Fitting a minibinder to a recombinase surface

The surface this binder covers runs along an exposed strand of its target, a recombinase family protein from Actinomycetota, and spreads onto the neighbouring loops and helices. It offers backbone groups for hydrogen bonding, aromatic rings and several acidic side chains.

Target sequence: MKPLMYGYVRVADEAQDDEINQTEGALRSFADTEGYCYATTFYEHQSGSHAAFEELTEELQRADAHYVVVLSLDHVSRHPLLRSHMLRRLEAHANALVLTVEP

Starting minibinder, 91 residues: MTVPVESDNPRLRFIAELEPAGRSSDGRPAYYVRVLDVFRDGERIATVRLNMYVRNRDPDPRVESFRGSFSLNLPVEGEIVRVDAEDVRVN

Predicted structure:
Amino acid sequence: MKPLMYGYVRVADEAQDDEINQTEGALRSFADTEGYCYATTFYEHQSGSHAAFEELTEELQRADAHYVVVLSLDHVSRHPLLRSHMLRRLEAHANALVLTVEP
Amino acid sequence: MTVPVESDNPRLRFIAELEPAGRSSDGRPAYYVRVLDVFRDGERIATVRLNMYVRNRDPDPRVESFRGSFSLNLPVEGEIVRVDAEDVRVN
């Protein structure tokens, strides 16, 4: 059985729907290529917010899922200290890892 | 706002709670699916909090009525259920 993988997309203020769709498409393709069952995408629309990331953490716990894919770590946060905190919190509470499509 | 949704498992029914998400780039309303309630034989067996973006899929941007779609693979009671809502209507 393929492990579940959830996507997380931070939507930039000026992002167009085509850009958002292309980003989600890249996450789904990564999951398919790497042998994951893609569950769904969580979208963070508000600048500076991580509320959707917290909801994702809760969904991972409910689902007993352990994999998140983002396009790059900037989607988690552009602030290195906050990013590190968010990733460690995800590991501690959901036993989950963030994978990136872009190096 | 709530809408019924069906899945590939005919014994399951879903009710999705939608929240307005402003307008998509084509100027038409968009929504988040915030909650998905799962029913089997009339009983609620799961409530799932989500954050899925749904935009109008009608190809004619001049059509004012919302006609959206969404899909996901959802774990319910140890099984993965495919949910595929192709004709989601909003008033």

Nothing here is measured in a lab: every structure and every outcome is a computed prediction.

At the start, binder N51 and N73 form backbone hydrogen bonds with target Y43 and A39, respectively. Binder L50, Y32 and Y53 lie against the target's ring-bearing stretch of F42, Y43 and H45, while binder R34 pairs with target E55. Each step makes one or two substitutions in the best design so far.

Step 1 combines M52V and N73Y. Binder M52 only grazes target T40, T41 and Y43, while N73 rests on target C37 and hydrogen bonds to the backbone of Y38 and A39. In this variant, predicted recognition of the target is poorer. No reliable bound arrangement emerges, so contacts cannot show which substitution is responsible.

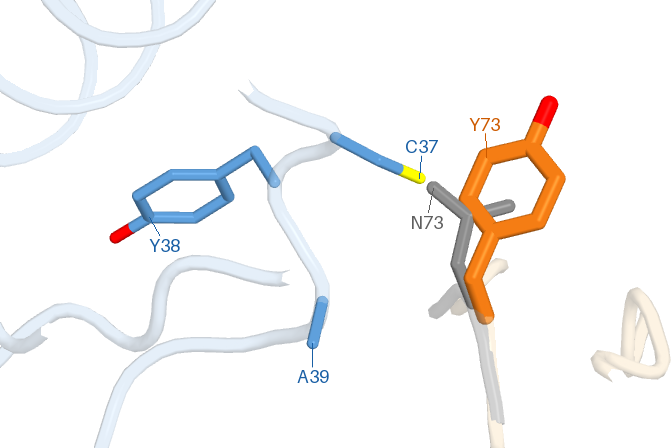
Binder N73Y beside target C37, Y38 and A39, with the old side chain gray, the new one orange and target residues blue. Only one of the repeated predictions is pictured each time, with dashes for its possible hydrogen bonds; the text goes by what most predictions agree on, which may be fewer bonds.

Step 2 pairs L50R with N73S, replacing the leucine that lies against target F42 and the same asparagine beside target C37 to A39. Predicted affinity for the target falls sharply. The binder cannot be placed with confidence. A charge at a hydrophobic contact could be costly, though the two changes are not separated.

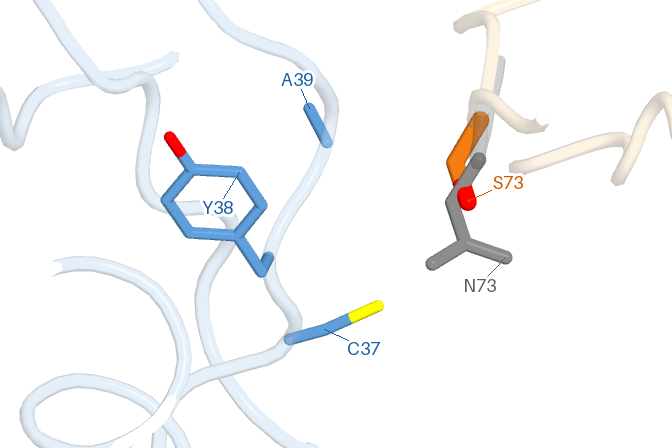
N73S overlaid on the earlier design's pose, near target C37, Y38 and A39.

Step 3 is S25R, at a binder loop residue touching target Q16. Once it is in the sequence, affinity is expected to stay about the same. The arginine hydrogen bonds to the backbone of target D13 and A15, perhaps gaining only enough to pay for immobilizing a long side chain. The starting design stays.

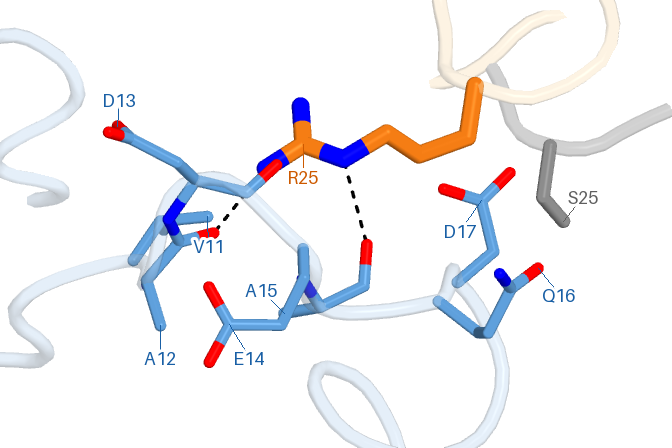
S25R alongside the target stretch from V11 to D17.

Step 4 brings S24F and R49E. Binder S24 brushes target D17, and R49 sits at the fringe of target F42, E55 and E59. Modelled recognition in this variant is far poorer, and its placement is uncertain. Putting a negative charge near two target glutamates may cause repulsion, but the bulky phenylalanine could also contribute.

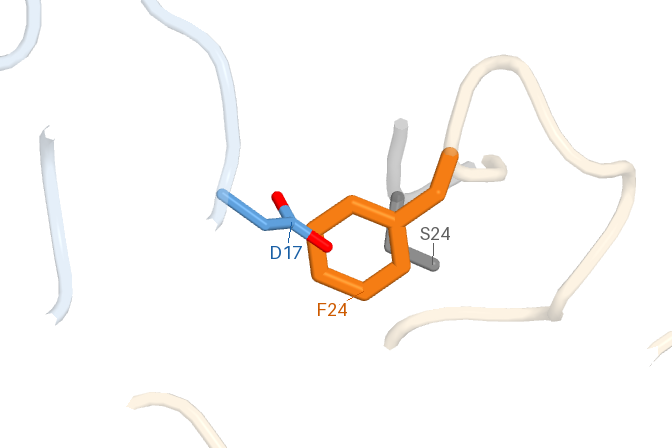
S24F overlaid on the earlier design's pose, with target D17.

Step 5 makes L50P alone, at the binder strand position that meets target F42. Computed affinity worsens greatly, with no dependable complex to inspect. Proline has less reach than leucine and lacks a backbone NH, so it probably compromises both the contact and the strand.

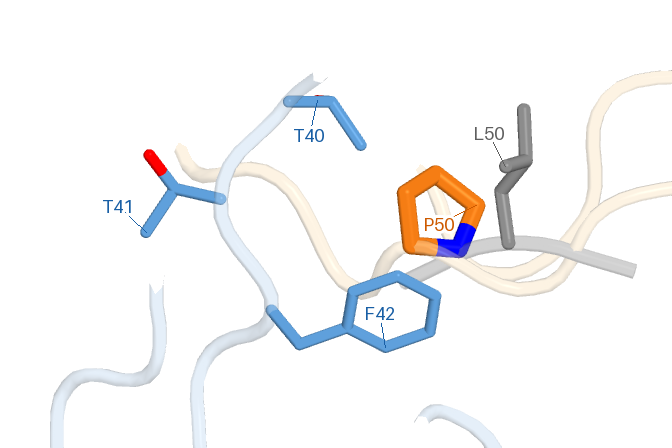
L50P next to target T40, T41 and F42.

Step 6 is A30R, on a binder strand where alanine makes no consistent contact with the target. With arginine in place, predicted affinity is much higher. R30 forms a salt bridge with target D17 and a hydrogen bond to the backbone of A15. Binder Y53 also gains contacts with target D17 and I20 while leaving H45, and binder S25 loses its packing against Q16. Arginine's length and charge appear to add an anchor, and this becomes the best design so far.

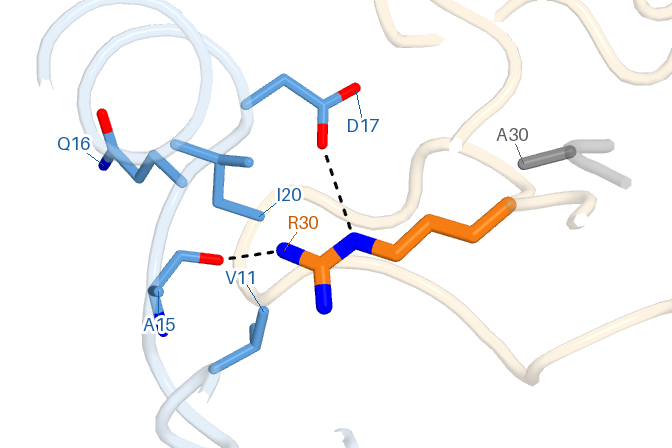
A30R among target V11, A15, Q16, D17 and I20.

Step 7 tries L50K on that design, again replacing the leucine against target F42. In the L50K variant, predicted recognition is far poorer. No trustworthy pose results, but lysine's charged tip likely resists giving up water to sit against the ring.

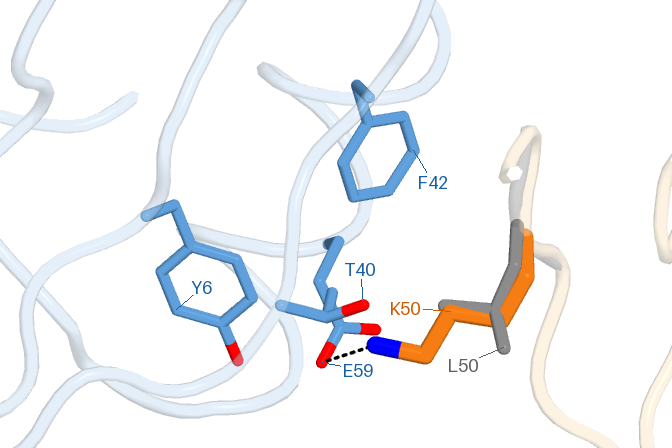
L50K with target Y6, T40, F42 and E59.

Step 8 joins S25Y and L74W. Binder S25 now only skims target E14 to Q16, and L74 has little contact with target E59 and R62. Expected affinity drops steeply, and the binding arrangement is unresolved. One or both large rings may lack room at these margins.

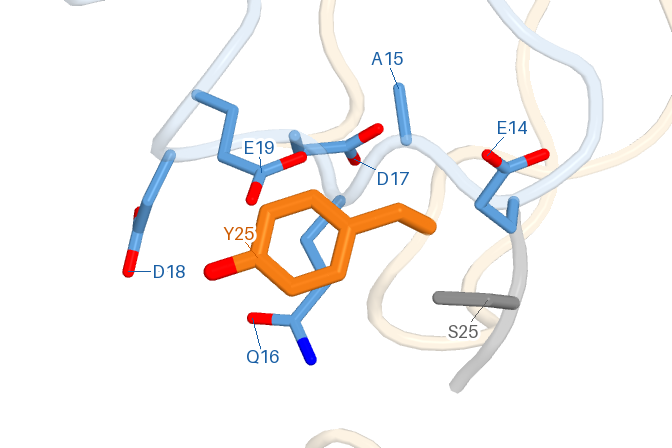
S25Y overlaid on the earlier design's pose, beside target E14 through E19.

Step 9 introduces Y32T and R49N. Binder Y32 lies against target Y43 and H45, while R49 lightly touches F42 and E59. Once both are in, predicted affinity is essentially unchanged. T32 only grazes H45, and N49 stays peripheral. Binder Y53 trades its bond to target D17 for packing on H45, and binder N51 gains a bond to E55, which may offset the missing ring. Neither substitution is kept.

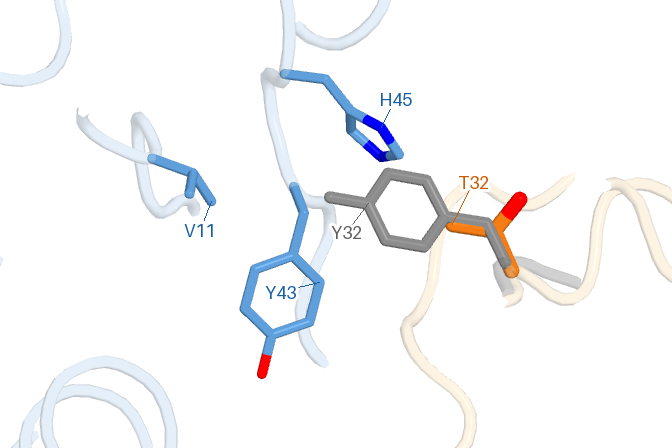
Y32T near target V11, Y43 and H45.

Step 10 repeats R49N, now with A21K, at a strand alanine just within reach of target H45. This variant's modelled recognition is poorer. K21 settles against H45, N49 remains marginal, and binder N51 again bonds to target E55. These contacts do not explain the loss. Step 9 casts suspicion on the lysine, but neither change is tested alone.

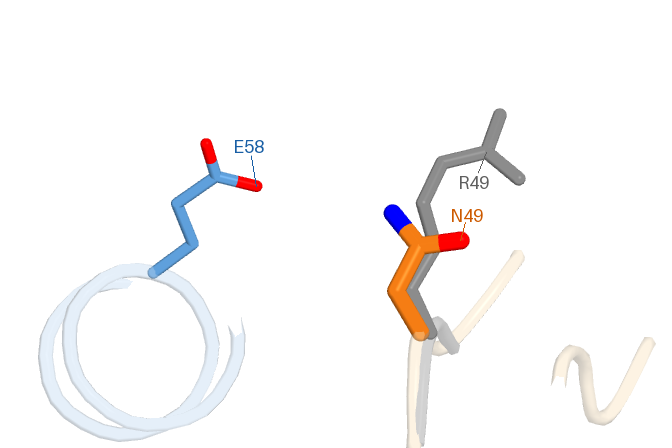
R49N with target E58.

Step 11 combines Y53N and L72H. Binder Y53 hydrogen bonds to target D17 and nestles against I20 and Y43, while L72 covers target T40. Computed affinity worsens by a wide margin. N53 retains only the Y43 contact, H72 still meets T40, and binder R30 loses its bond to target A15. The missing tyrosine ring and the greater polarity at 72 are both plausible causes.

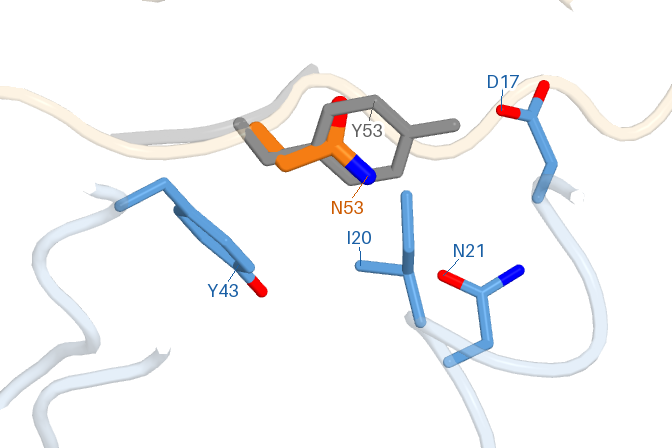
Y53N among target D17, I20, N21 and Y43.

Step 12 makes N51R and P75L. Binder N51 touches target F42 and A52 besides pairing with the Y43 backbone; P75 touches target L4 and A63 and bonds through its backbone to R62. With both in the sequence, affinity is predicted to be higher. The backbone bonds survive, R51 lies along A52 and E55 and forms a salt bridge with the latter, and L75 touches A63. Binder Y32 gains a bond to the target Y43 backbone, and Y53 gains V11 while losing its D17 bond. Either substitution could be responsible, and both join A30R in the best design so far.

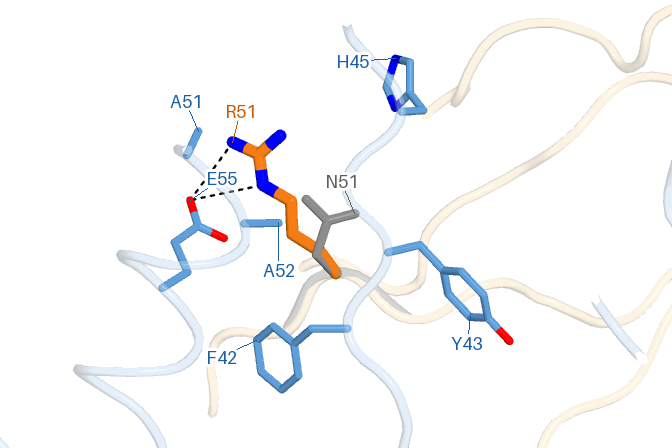
N51R surrounded by target F42, Y43, H45, A52 and E55.

Step 13 is R51M, replacing the arginine now paired with target E55. In the R51M variant, predicted recognition is intact. Methionine keeps the Y43 backbone bond and the packing against A52 and E55, and binder M52 gains contact with target T40. The salt bridge therefore seems dispensable when a long side chain fills the space. R51 stays.

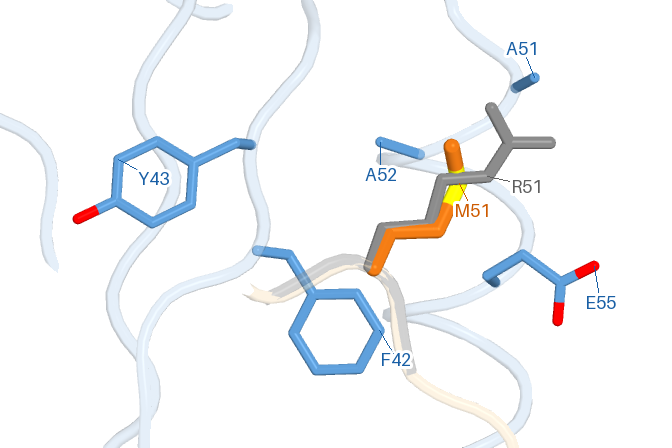
R51M beside target F42, Y43, A52 and E55.

Step 14 puts L72D at the strand position covering target T40. Modelled affinity falls heavily. Yet the aspartate makes a salt bridge with target R28, hydrogen bonds to T40 and touches A39. Stripping water from a carboxylate may cost more than these bonds return. Among other shifts, binder Y32 and Y53 lose the contacts they gained in step 12.

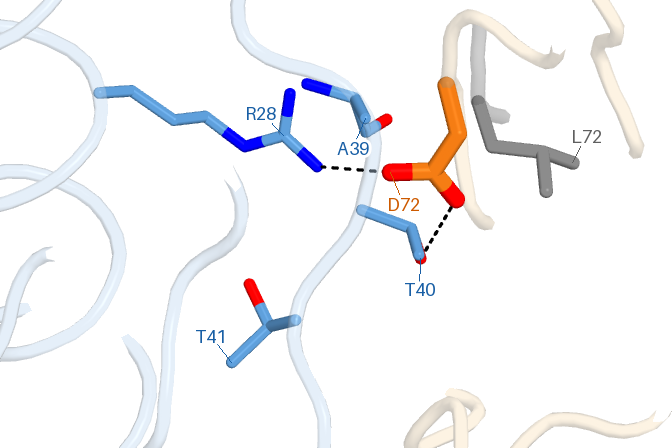
L72D with target R28, A39, T40 and T41.

Step 15 is L50V, shortening the side chain against target F42. Once valine is in, expected affinity is lower. It still touches F42, but binder S25 and Y32 lose hydrogen bonds to the target backbone, and R51 no longer lies along E55. The loss is smaller than with lysine or proline, suggesting that valine offers suitable chemistry with a poorer shape than leucine.

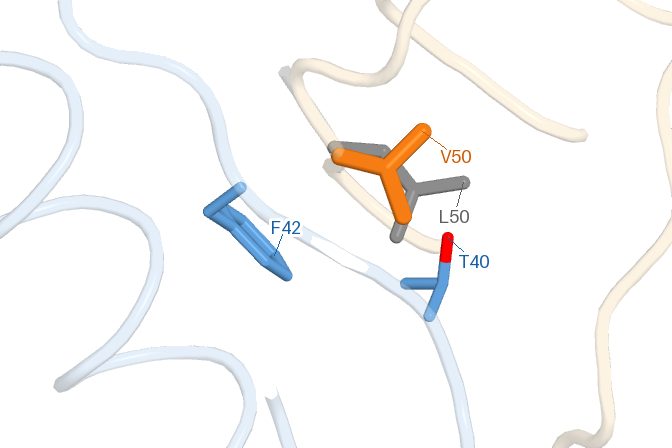
L50V next to target T40 and F42.

Step 16 pairs S25K with L75A. Binder S25 now touches target E14 and bonds to its backbone, while L75 meets target R62 and A63. Computed recognition in this variant is about the same. K25 touches E14 without the hydrogen bond, and A75 preserves both of leucine's contacts, so a large side chain at 75 appears unnecessary. Neither change is carried forward.

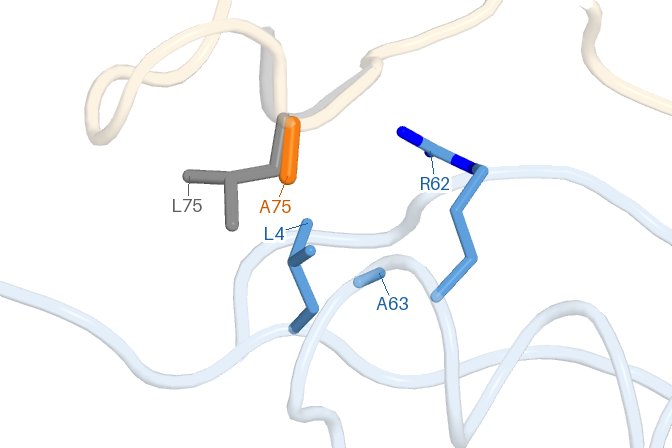
L75A near target L4, R62 and A63.

Step 17 tries N73L, where asparagine touches target C37 and bonds to the backbone of Y38 and A39. Predicted affinity holds roughly steady. Of those contacts, only the backbone pairing with A39 remains, and binder I80 also leaves C37. Losing asparagine's side-chain contacts is thus unlikely by itself to explain steps 1 and 2. N73 is retained.

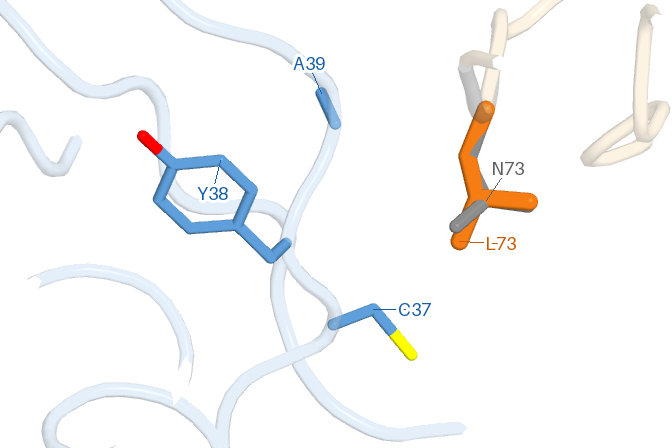
N73L alongside target C37, Y38 and A39.

Step 18 is R30H, replacing the arginine that holds target D17 and the A15 backbone. With histidine there, affinity is predicted to be much lower. H30 touches D17 but makes neither polar interaction, and binder S25 and Y32 lose their bonds to the target backbone. Histidine is shorter and mostly neutral, so it probably lacks both the reach and the charge this site favors.

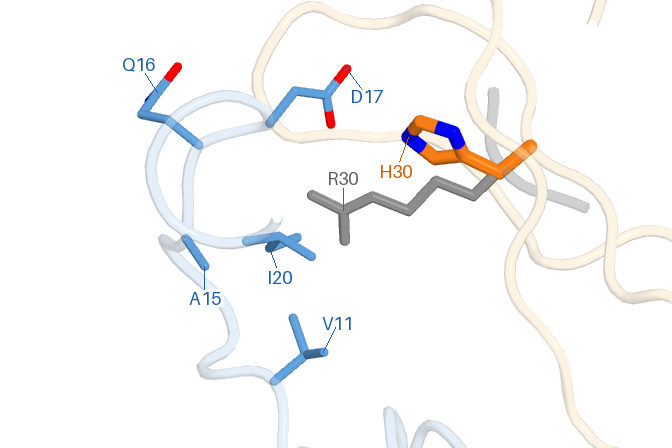
R30H among target V11, A15, Q16, D17 and I20.

The best design overall comes from step 12. It carries A30R, N51R and P75L, and is predicted to bind far better than the start, with a confidently modelled interface.

Final sequence: MTVPVESDNPRLRFIAELEPAGRSSDGRPRYYVRVLDVFRDGERIATVRLRMYVRNRDPDPRVESFRGSFSLNLLVEGEIVRVDAEDVRVN

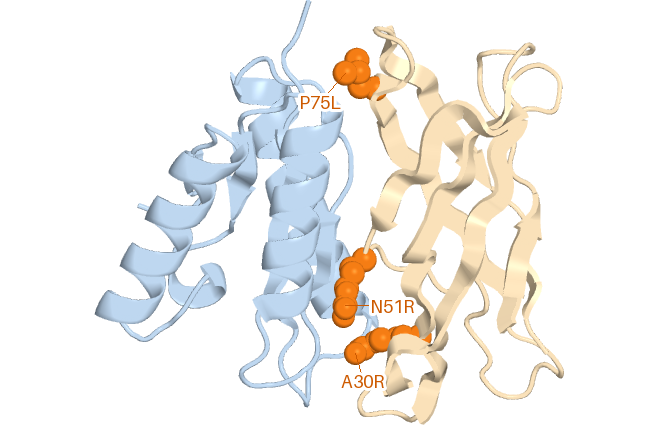
The whole final complex, with the target pale blue, the binder pale orange and the side chains changed by A30R, N51R and P75L as orange spheres.

Against this target, the predictions favor backbone pairing from binder positions 51 and 73 to target Y43 and A39, supported by a few well-matched side chains. The clearest is arginine at 30, reaching target D17 and the A15 backbone. Leucine is favored at 50, against target F42, and at 72, against T40. Tyrosine at 53 covers target V11, I20 and Y43 and looks worth keeping, although it is never changed alone.

Other binder positions appear more forgiving. Arginine and methionine both serve at 51, and asparagine and leucine at 73. Position 25 accepts arginine, and in paired substitutions 75 accepts alanine and 32 accepts threonine. The predictions disfavor a positive charge, proline or the shorter valine at 50, aspartate at 72 and histidine at 30. Pairs that add large aromatic rings around the margins also fare poorly. Extra salt bridges and hydrogen bonds are no guarantee of a predicted gain, especially when they replace a hydrophobic contact.